Mutating a nanobody against a Franconibacter DUF7480 protein

The target, a DUF7480 domain-containing protein from Franconibacter: MKGEKVCFFVANPKNYQPVFIAINPRETPMKERFFFSDKALLKVTDGQLCVPPSFYKFENGRQYIADYVLSPNGLDGGDKFTNRSVTVGFEIANGRAYFIKLNNDEY

The starting nanobody, numbered sequentially along its chain: QVQLVESGGGLVQAGDSLRLSCAASGLTSSIGAMGWFRQAPGREREFVASIKSSGRTLYGTDSVKGRFAISRDNAKNTMYLQMNSLKPEDTAVYYCAAASSSGYAYYYSYWGQGTQVTVSS

Folding the sequences together gives this model.
């Protein structure tokens, strides 16, 4: 869907910013999940991490898993040993993203 | 709580292989994910790889993919990083980290002391 962006809520965002994000269709075999982008050009803004269509083109009717790793912004910020990792599933339907509950083996 | 001990680092030549281990002890039943991070002098810490208790894996860069393999022995609460075709740019202190699961977020609050990997040309 062109023009659609997908945003993830980031709890307690503080100064955390992504250092890694990967987005894959849900059906992607686990072995193939080695394929991902390590260029985190996205930012957490106003407690949200948004993925514009210029970064990833989502298709209507497909399910996806996003994986991202957050780090405190800056050189060894005061909380330098508290990286966060998030795995979230969602479906694109009618130009909107809907949260889905993944199977336990998909987290 | 949870203690992590890395081993397997060392000095090797380019093209060599190394296998890092990370043994977890303590309240390990709460561990939902384990991972490797590395830090070279003067650089920010870099995500290398992670593995969830489900066996789901992630790798941090294309240069690591195909050369490094992460695995976990749940019975021993030990995570491994097999590093093949090592290059001088892989030189860094490698840190083991562990996270408890909390909903869909994993907070890496347990860290090992780090193990030095040095790859000479």
């Amino acid at each position: 869907m062109k023009g659609e962006k997908v945003c993830f809520f980031v709890a307690n965002p503080k100064n955390y910013q992504p250092v890694f994000i990967a987005i894959n269709p849900r059906e992607t075999p686990m072995k193939e999940r080695f394929f991902f982008s390590d260029k985190a050009l996205l930012k957490v803004t106003d407690g949200q991490l948004c993925v514009p269509p210029s970064f990833y083109k989502f298709e209507n009717g497909r399910q996806y898993i996003a994986d991202y790793v957050l780090s405190p912004n800056g050189l060894d910020g005061g909380d330098k040993f508290t990286n966060r990792s998030v795995t979230v599933g969602f479906e694109i339907a009618n130009g909107r993203a809907y949260f889905i509950k993944l199977n336990n083996d998909e987290y | 709580q949870v203690q992590l001990v890395e081993s397997g680092g060392g000095l090797v030549q380019a093209g060599d292989s190394l296998r890092l281990s990370c043994a977890a002890s303590g309240l390990t039943s709460s561990i939902g994910a384990m991972g490797w991070f590395r830090q070279a002098p003067g650089r920010e810490r870099e995500f290398v790889a992670s593995i969830k208790s489900s066996g789901r894996t992630l790798y941090g860069t294309d240069s690591v993919k195909g050369r490094f393999a992460i695995s976990r022995d749940n019975a021993k609460n030990t995570m491994y990083l097999q590093m093949n075709s090592l290059k001088p740019e892989d030189t860094a202190v490698y840190y083991c980290a562990a996270a408890s699961s909390s909903g869909y977020a994993y907070y890496y609050s347990y860290w090992g002391q780090g193990t030095q990997v040095t790859v000479s040309s």

All structures and binding outcomes here are computer predictions, not laboratory measurements.

1. What does Y106R, in the binder's CDR3 loop, do? Prediction: The modelled interface deteriorates sharply. Tyr106 forms a backbone-to-backbone hydrogen bond with Ser85, in a target strand, whereas the mutant cannot be placed reliably. Arginine has the same backbone groups, so the aromatic ring may help position the loop. Like any mutant that underperforms, this one is dropped, leaving the starting nanobody as the best design so far.

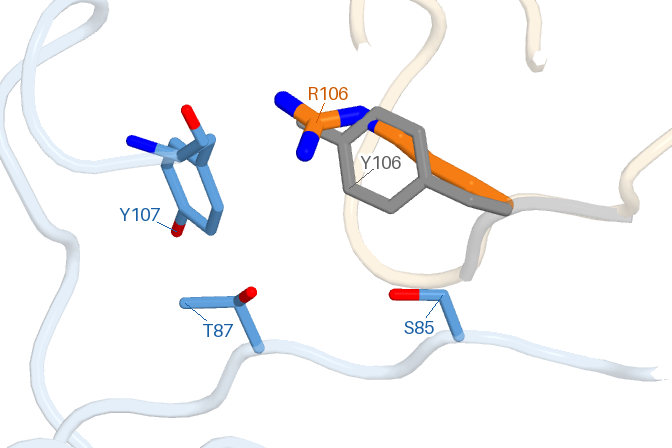
Y106R near target Ser85, Thr87 and Tyr107, with the old side chain gray, the new one orange and target residues blue. Throughout, dashed lines are the polar contacts of just the one model drawn; a bond that most other predictions lack is treated as absent in the text.

2. How does the binder fare with L58V in CDR2 and Y108F in CDR3? Prediction: It underperforms badly in silico. Leu58 rests against target Phe20 and Asp67, while Tyr108 meets target Asn83 through packing and a backbone hydrogen bond. Shortening one side chain and removing the other's hydroxyl leaves the binding mode uncertain, and either change could be responsible.

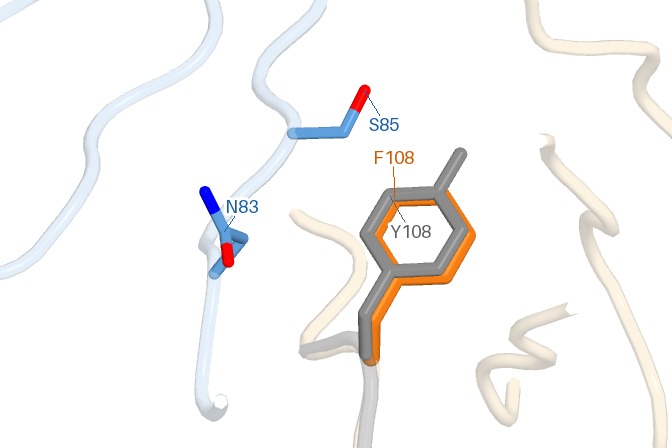
Y108F beside target Asn83 and Ser85.

3. What if CDR2 carries R56T? Prediction: This is expected to reduce affinity greatly. Binder Arg56, though near the target's positive Arg33, forms a salt bridge with target Asp67. It also contacts target Met30, Glu106 and Tyr107, hydrogen bonding to the Glu106 backbone. Short, neutral threonine probably cannot cover this patch, and no dependable complex emerges.

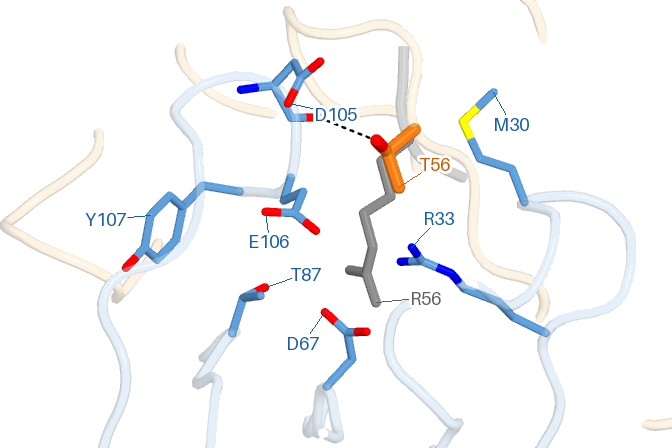
R56T among target Met30, Arg33, Asp67, Glu106 and Tyr107.

4. What is the effect of Y108H in CDR3? Prediction: It is predicted to be strongly deleterious. Binder Tyr108 lies against target Asn83, but the mutant has no settled position on the target. Histidine's smaller, more polar ring may support that contact and its backbone hydrogen bond less well.

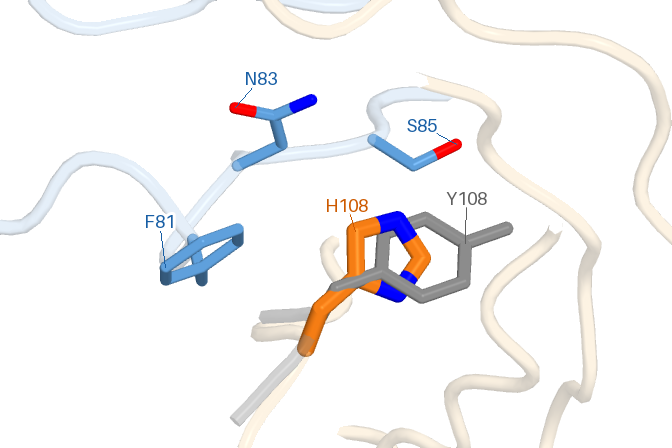
Y108H with target Phe81, Asn83 and Ser85.

5. How about S54E in CDR2? Prediction: The mutant underperforms in silico. Binder Ser54 sits against target Asp105 and hydrogen bonds to the backbone of target Tyr107. Glutamate adds bulk and negative charge beside an acidic stretch, a plausible mismatch, though the mutant's placement is too uncertain to confirm it.

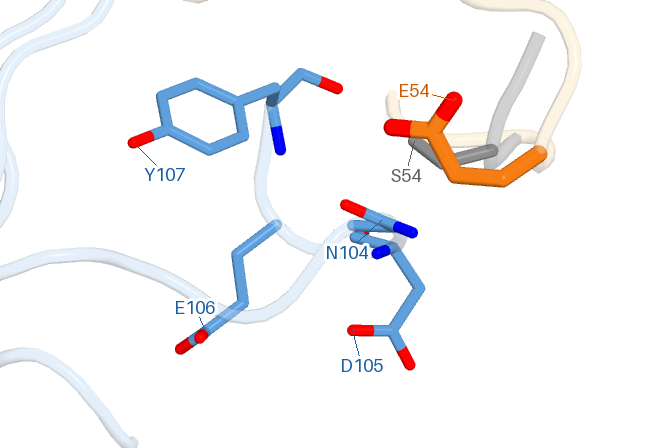
S54E beside target Asn104, Asp105, Glu106 and Tyr107.

6. What follows from K52D, a charge reversal in CDR2? Prediction: A large loss of affinity is expected. Binder Lys52 hydrogen bonds to target Thr87 and leans on target Tyr107, while the mutant finds no convincing fit. Aspartate is much shorter and cannot stand in as a hydrogen bond donor, which may explain the loss.

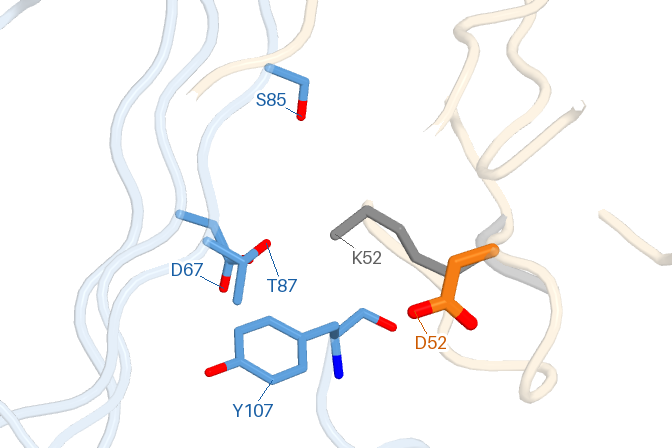
K52D laid onto the earlier design's pose, near target Asp67, Thr87 and Tyr107.

7. What happens with R56Q? Prediction: The modelled interface deteriorates severely. Glutamine keeps much of the reach of binder Arg56 and can donate hydrogen bonds, yet it gives no reliable complex. Like threonine, it cannot form a salt bridge with target Asp67, suggesting that the charge matters.

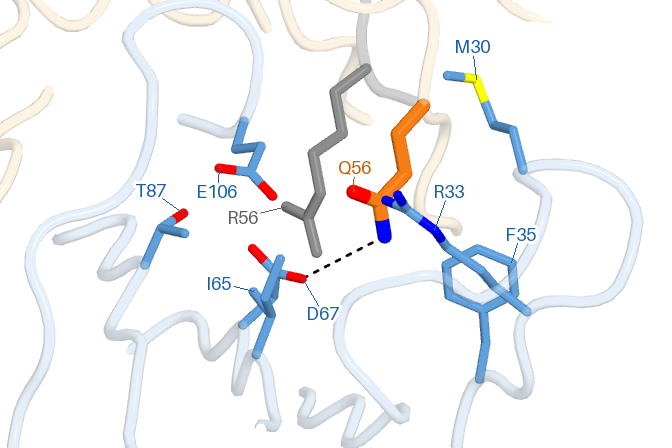
R56Q among target Met30, Arg33, Ile65, Asp67 and Glu106.

8. How do S54F and R56L behave together? Prediction: The pair is predicted to be highly deleterious. Two hydrophobic side chains replace the binder's polar links to target Tyr107 and Asp67, and the binding mode becomes unclear. They probably suit this acidic patch poorly, but their effects cannot be separated.

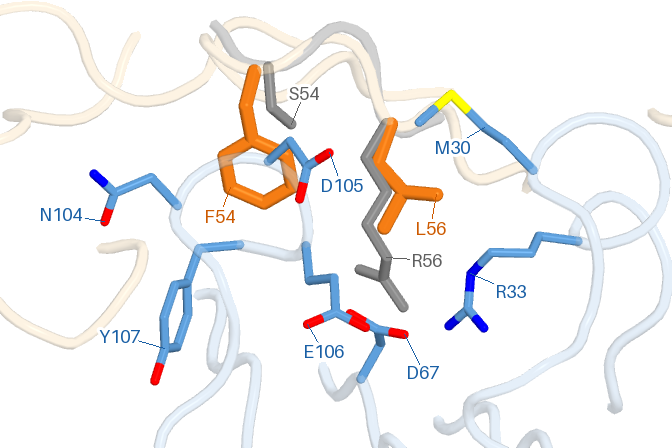
S54F and R56L laid onto the earlier design's pose, near target Asp67, Asp105 and Tyr107.

9. What about S54A with L58P? Prediction: Affinity is expected to fall. Alanine lacks the hydroxyl that binder Ser54 offers target Tyr107, and proline may distort CDR2 where Leu58 meets target Phe20 and Asp67. With two mutations and no trustworthy placement, the cause stays open.

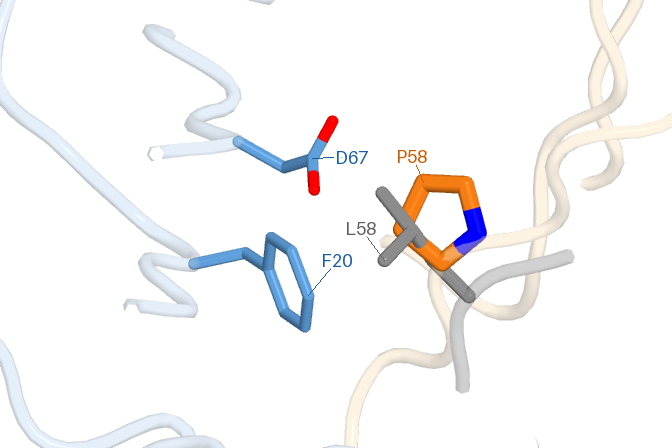
L58P facing target Phe20 and Asp67.

10. What comes of combining K52N and R56N? Prediction: The mutant underperforms by a wide margin in silico. Short amides replace the long, positive side chains that reach target Thr87 and Asp67, and the complex is poorly defined. This agrees with the single mutations at both positions, and the starting design remains the best design so far.

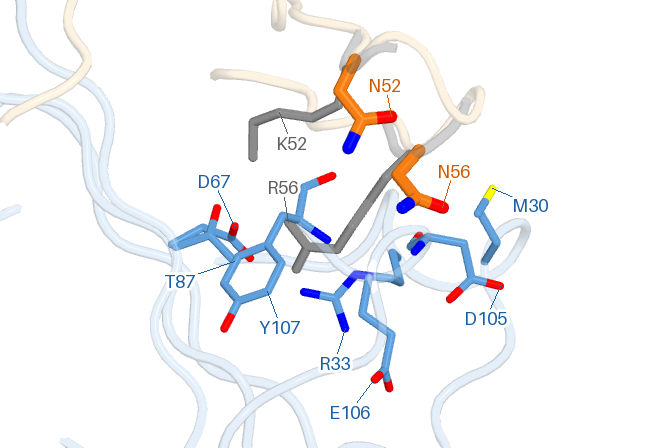
K52N and R56N laid onto the earlier design's pose, near target Asp67, Thr87 and Tyr107.

11. What does Y104G do in CDR3? Prediction: The modelled interface improves. Glycine gives up the ring's contact with target Tyr107 but keeps the backbone hydrogen bond to target Thr87. Elsewhere, binder Lys65 gains a hydrogen bond to the backbone of target Arg33. Glycine's flexibility may let CDR3 settle more comfortably along the target strand. Y104G is carried forward.

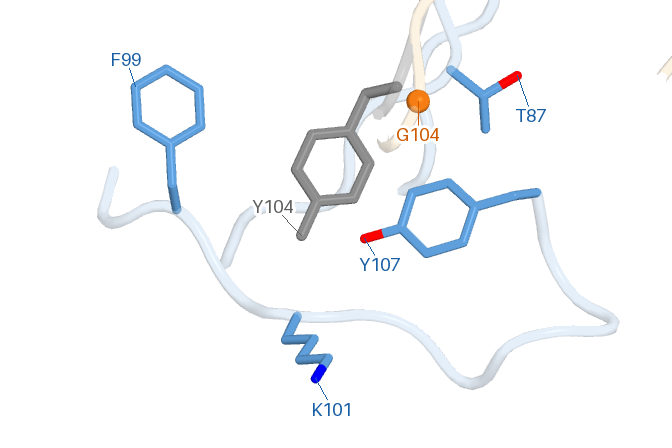
Y104G near target Thr87, Phe99, Lys101 and Tyr107.

12. How does S54K fare on this background? Prediction: It is predicted to be deleterious and is dropped. Binder Ser54 packs against target Asp105, whereas lysine only grazes it and neighboring Asn104, although binder Arg56 gains contact with target Tyr107. Since both charges underperform here, fit may matter more than charge.

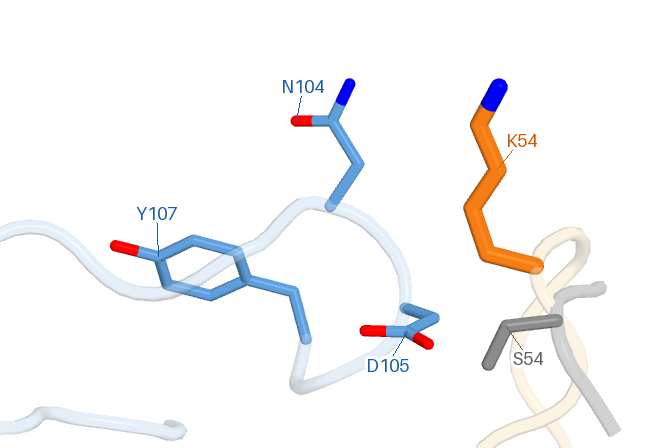
S54K beside target Asn104, Asp105 and Tyr107.

13. What if the binder's CDR3 takes Y107Q? Prediction: The mutant outperforms the best design so far in silico and replaces it. The tyrosine rests on target Arg84, while glutamine only brushes target Tyr16, Thr82, Asn83 and Arg84. Those lighter contacts do not explain the gain, but new packing between binder Tyr95 and target Phe81 may contribute.

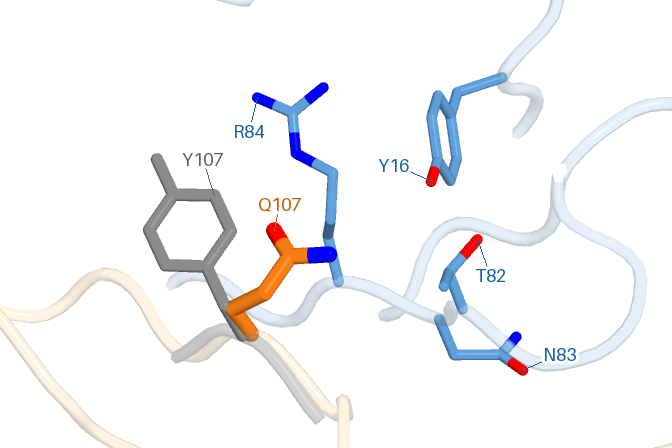
Y107Q among target Tyr16, Thr82, Asn83 and Arg84.

14. What is the effect of G104T? Prediction: It is expected to reduce affinity sharply, so glycine stays. Threonine keeps the backbone bond to target Thr87 and adds contact with target Tyr107, but binder Tyr106 loses its packing against target Ser85. A branch so close to the backbone may strain the loop.

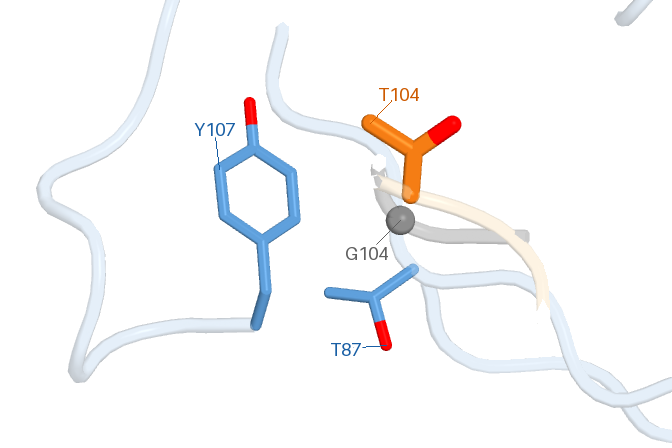
G104T with target Thr87 and Tyr107.

15. How about L58H in CDR2? Prediction: The modelled interface deteriorates greatly, and leucine is kept. Binder Leu58 contacts target Asp67 in the best design so far, but the mutant cannot be positioned with confidence. Despite that acidic neighbor, the site seems to prefer leucine's shape and hydrophobicity to a polar ring.

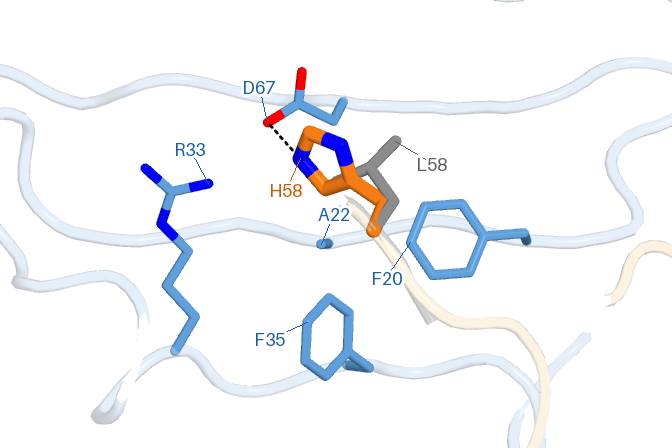
L58H near target Phe20, Arg33, Phe35 and Asp67.

16. What do T57L and Y59L do together in CDR2? Prediction: They are predicted to be beneficial, and both are kept. Binder position 57 trades a backbone hydrogen bond to target Arg33 for hydrophobic packing against target Met30. Position 59 only skims target Phe20 and Phe35, before and after. Binder Glu44 also gains a salt bridge with target Lys39. The new contacts plausibly help, but neither mutation can be credited alone.

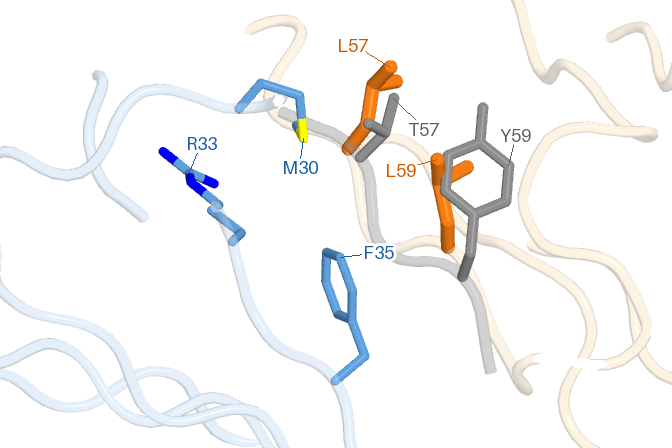
T57L and Y59L near target Met30, Arg33 and Phe35.

17. What happens with G104Q? Prediction: The mutant underperforms in silico and is set aside. Glutamine retains the backbone bond to target Thr87 and touches target Tyr107, while binder Gln107 gains packing against target Thr82 and Arg84. However, the salt bridge from binder Glu44 to target Lys39 disappears, suggesting that the added side chain shifts the nanobody.

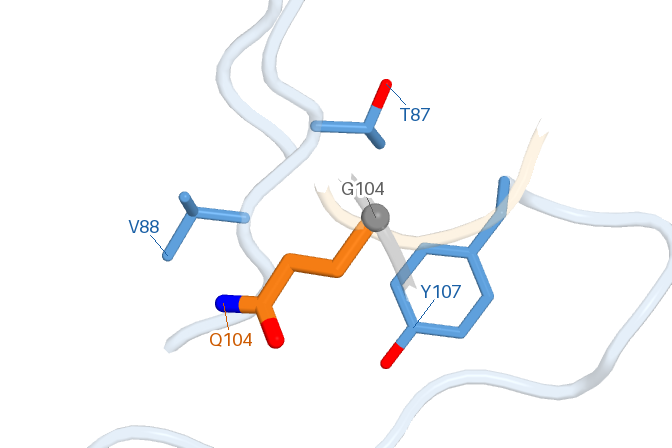
G104Q with target Thr87, Val88 and Tyr107.

The best design overall carries T57L, Y59L, Y104G and Y107Q. It far outperforms the start in silico, and its interface is predicted with confidence.

Its sequence: QVQLVESGGGLVQAGDSLRLSCAASGLTSSIGAMGWFRQAPGREREFVASIKSSGRLLLGTDSVKGRFAISRDNAKNTMYLQMNSLKPEDTAVYYCAAASSSGGAYQYSYWGQGTQVTVSS

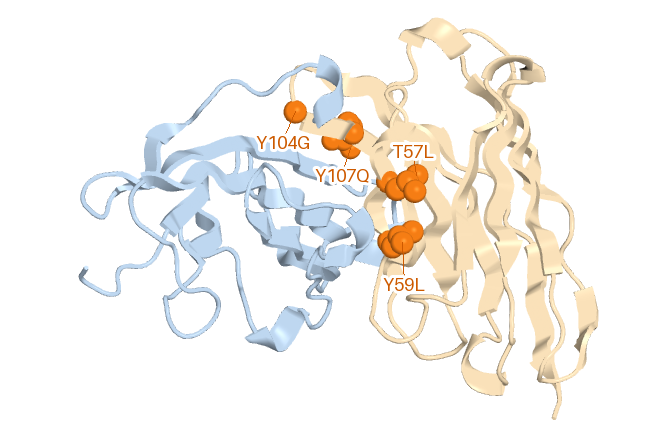
The final complex, with the target pale blue, the binder pale orange and the mutated side chains as orange spheres.

What does this target want from a binder? The predictions favor a CDR3 that pairs backbone to backbone with it, joining binder positions 104, 106 and 108 to target Thr87, Ser85 and Asn83. Glycine does best of the residues tried at 104, as does tyrosine at 106 and 108, while glutamine is preferred to tyrosine at 107.

In CDR2, they favor long, positive Lys52 and Arg56 for target Thr87 and Asp67, small, polar Ser54 beside target Asp105, and hydrophobic Leu58 against target Phe20. Leucines at 57 and 59 are favored as a pair. The binder's framework, untested by mutation, completes the modelled interface: Phe37, Arg45, Phe47, Tyr95 and Trp111 cover target Phe20, Val69, Phe81 and Asn83, and binder Glu44 pairs with target Lys39.

The predictions argue against removing the binder's positive charges at 52 and 56, placing a large, charged residue at 54, or adding a side chain at 104. More contact is not always better: tyrosine, threonine and glutamine at 104 all reach target Tyr107, yet all underperform glycine in silico.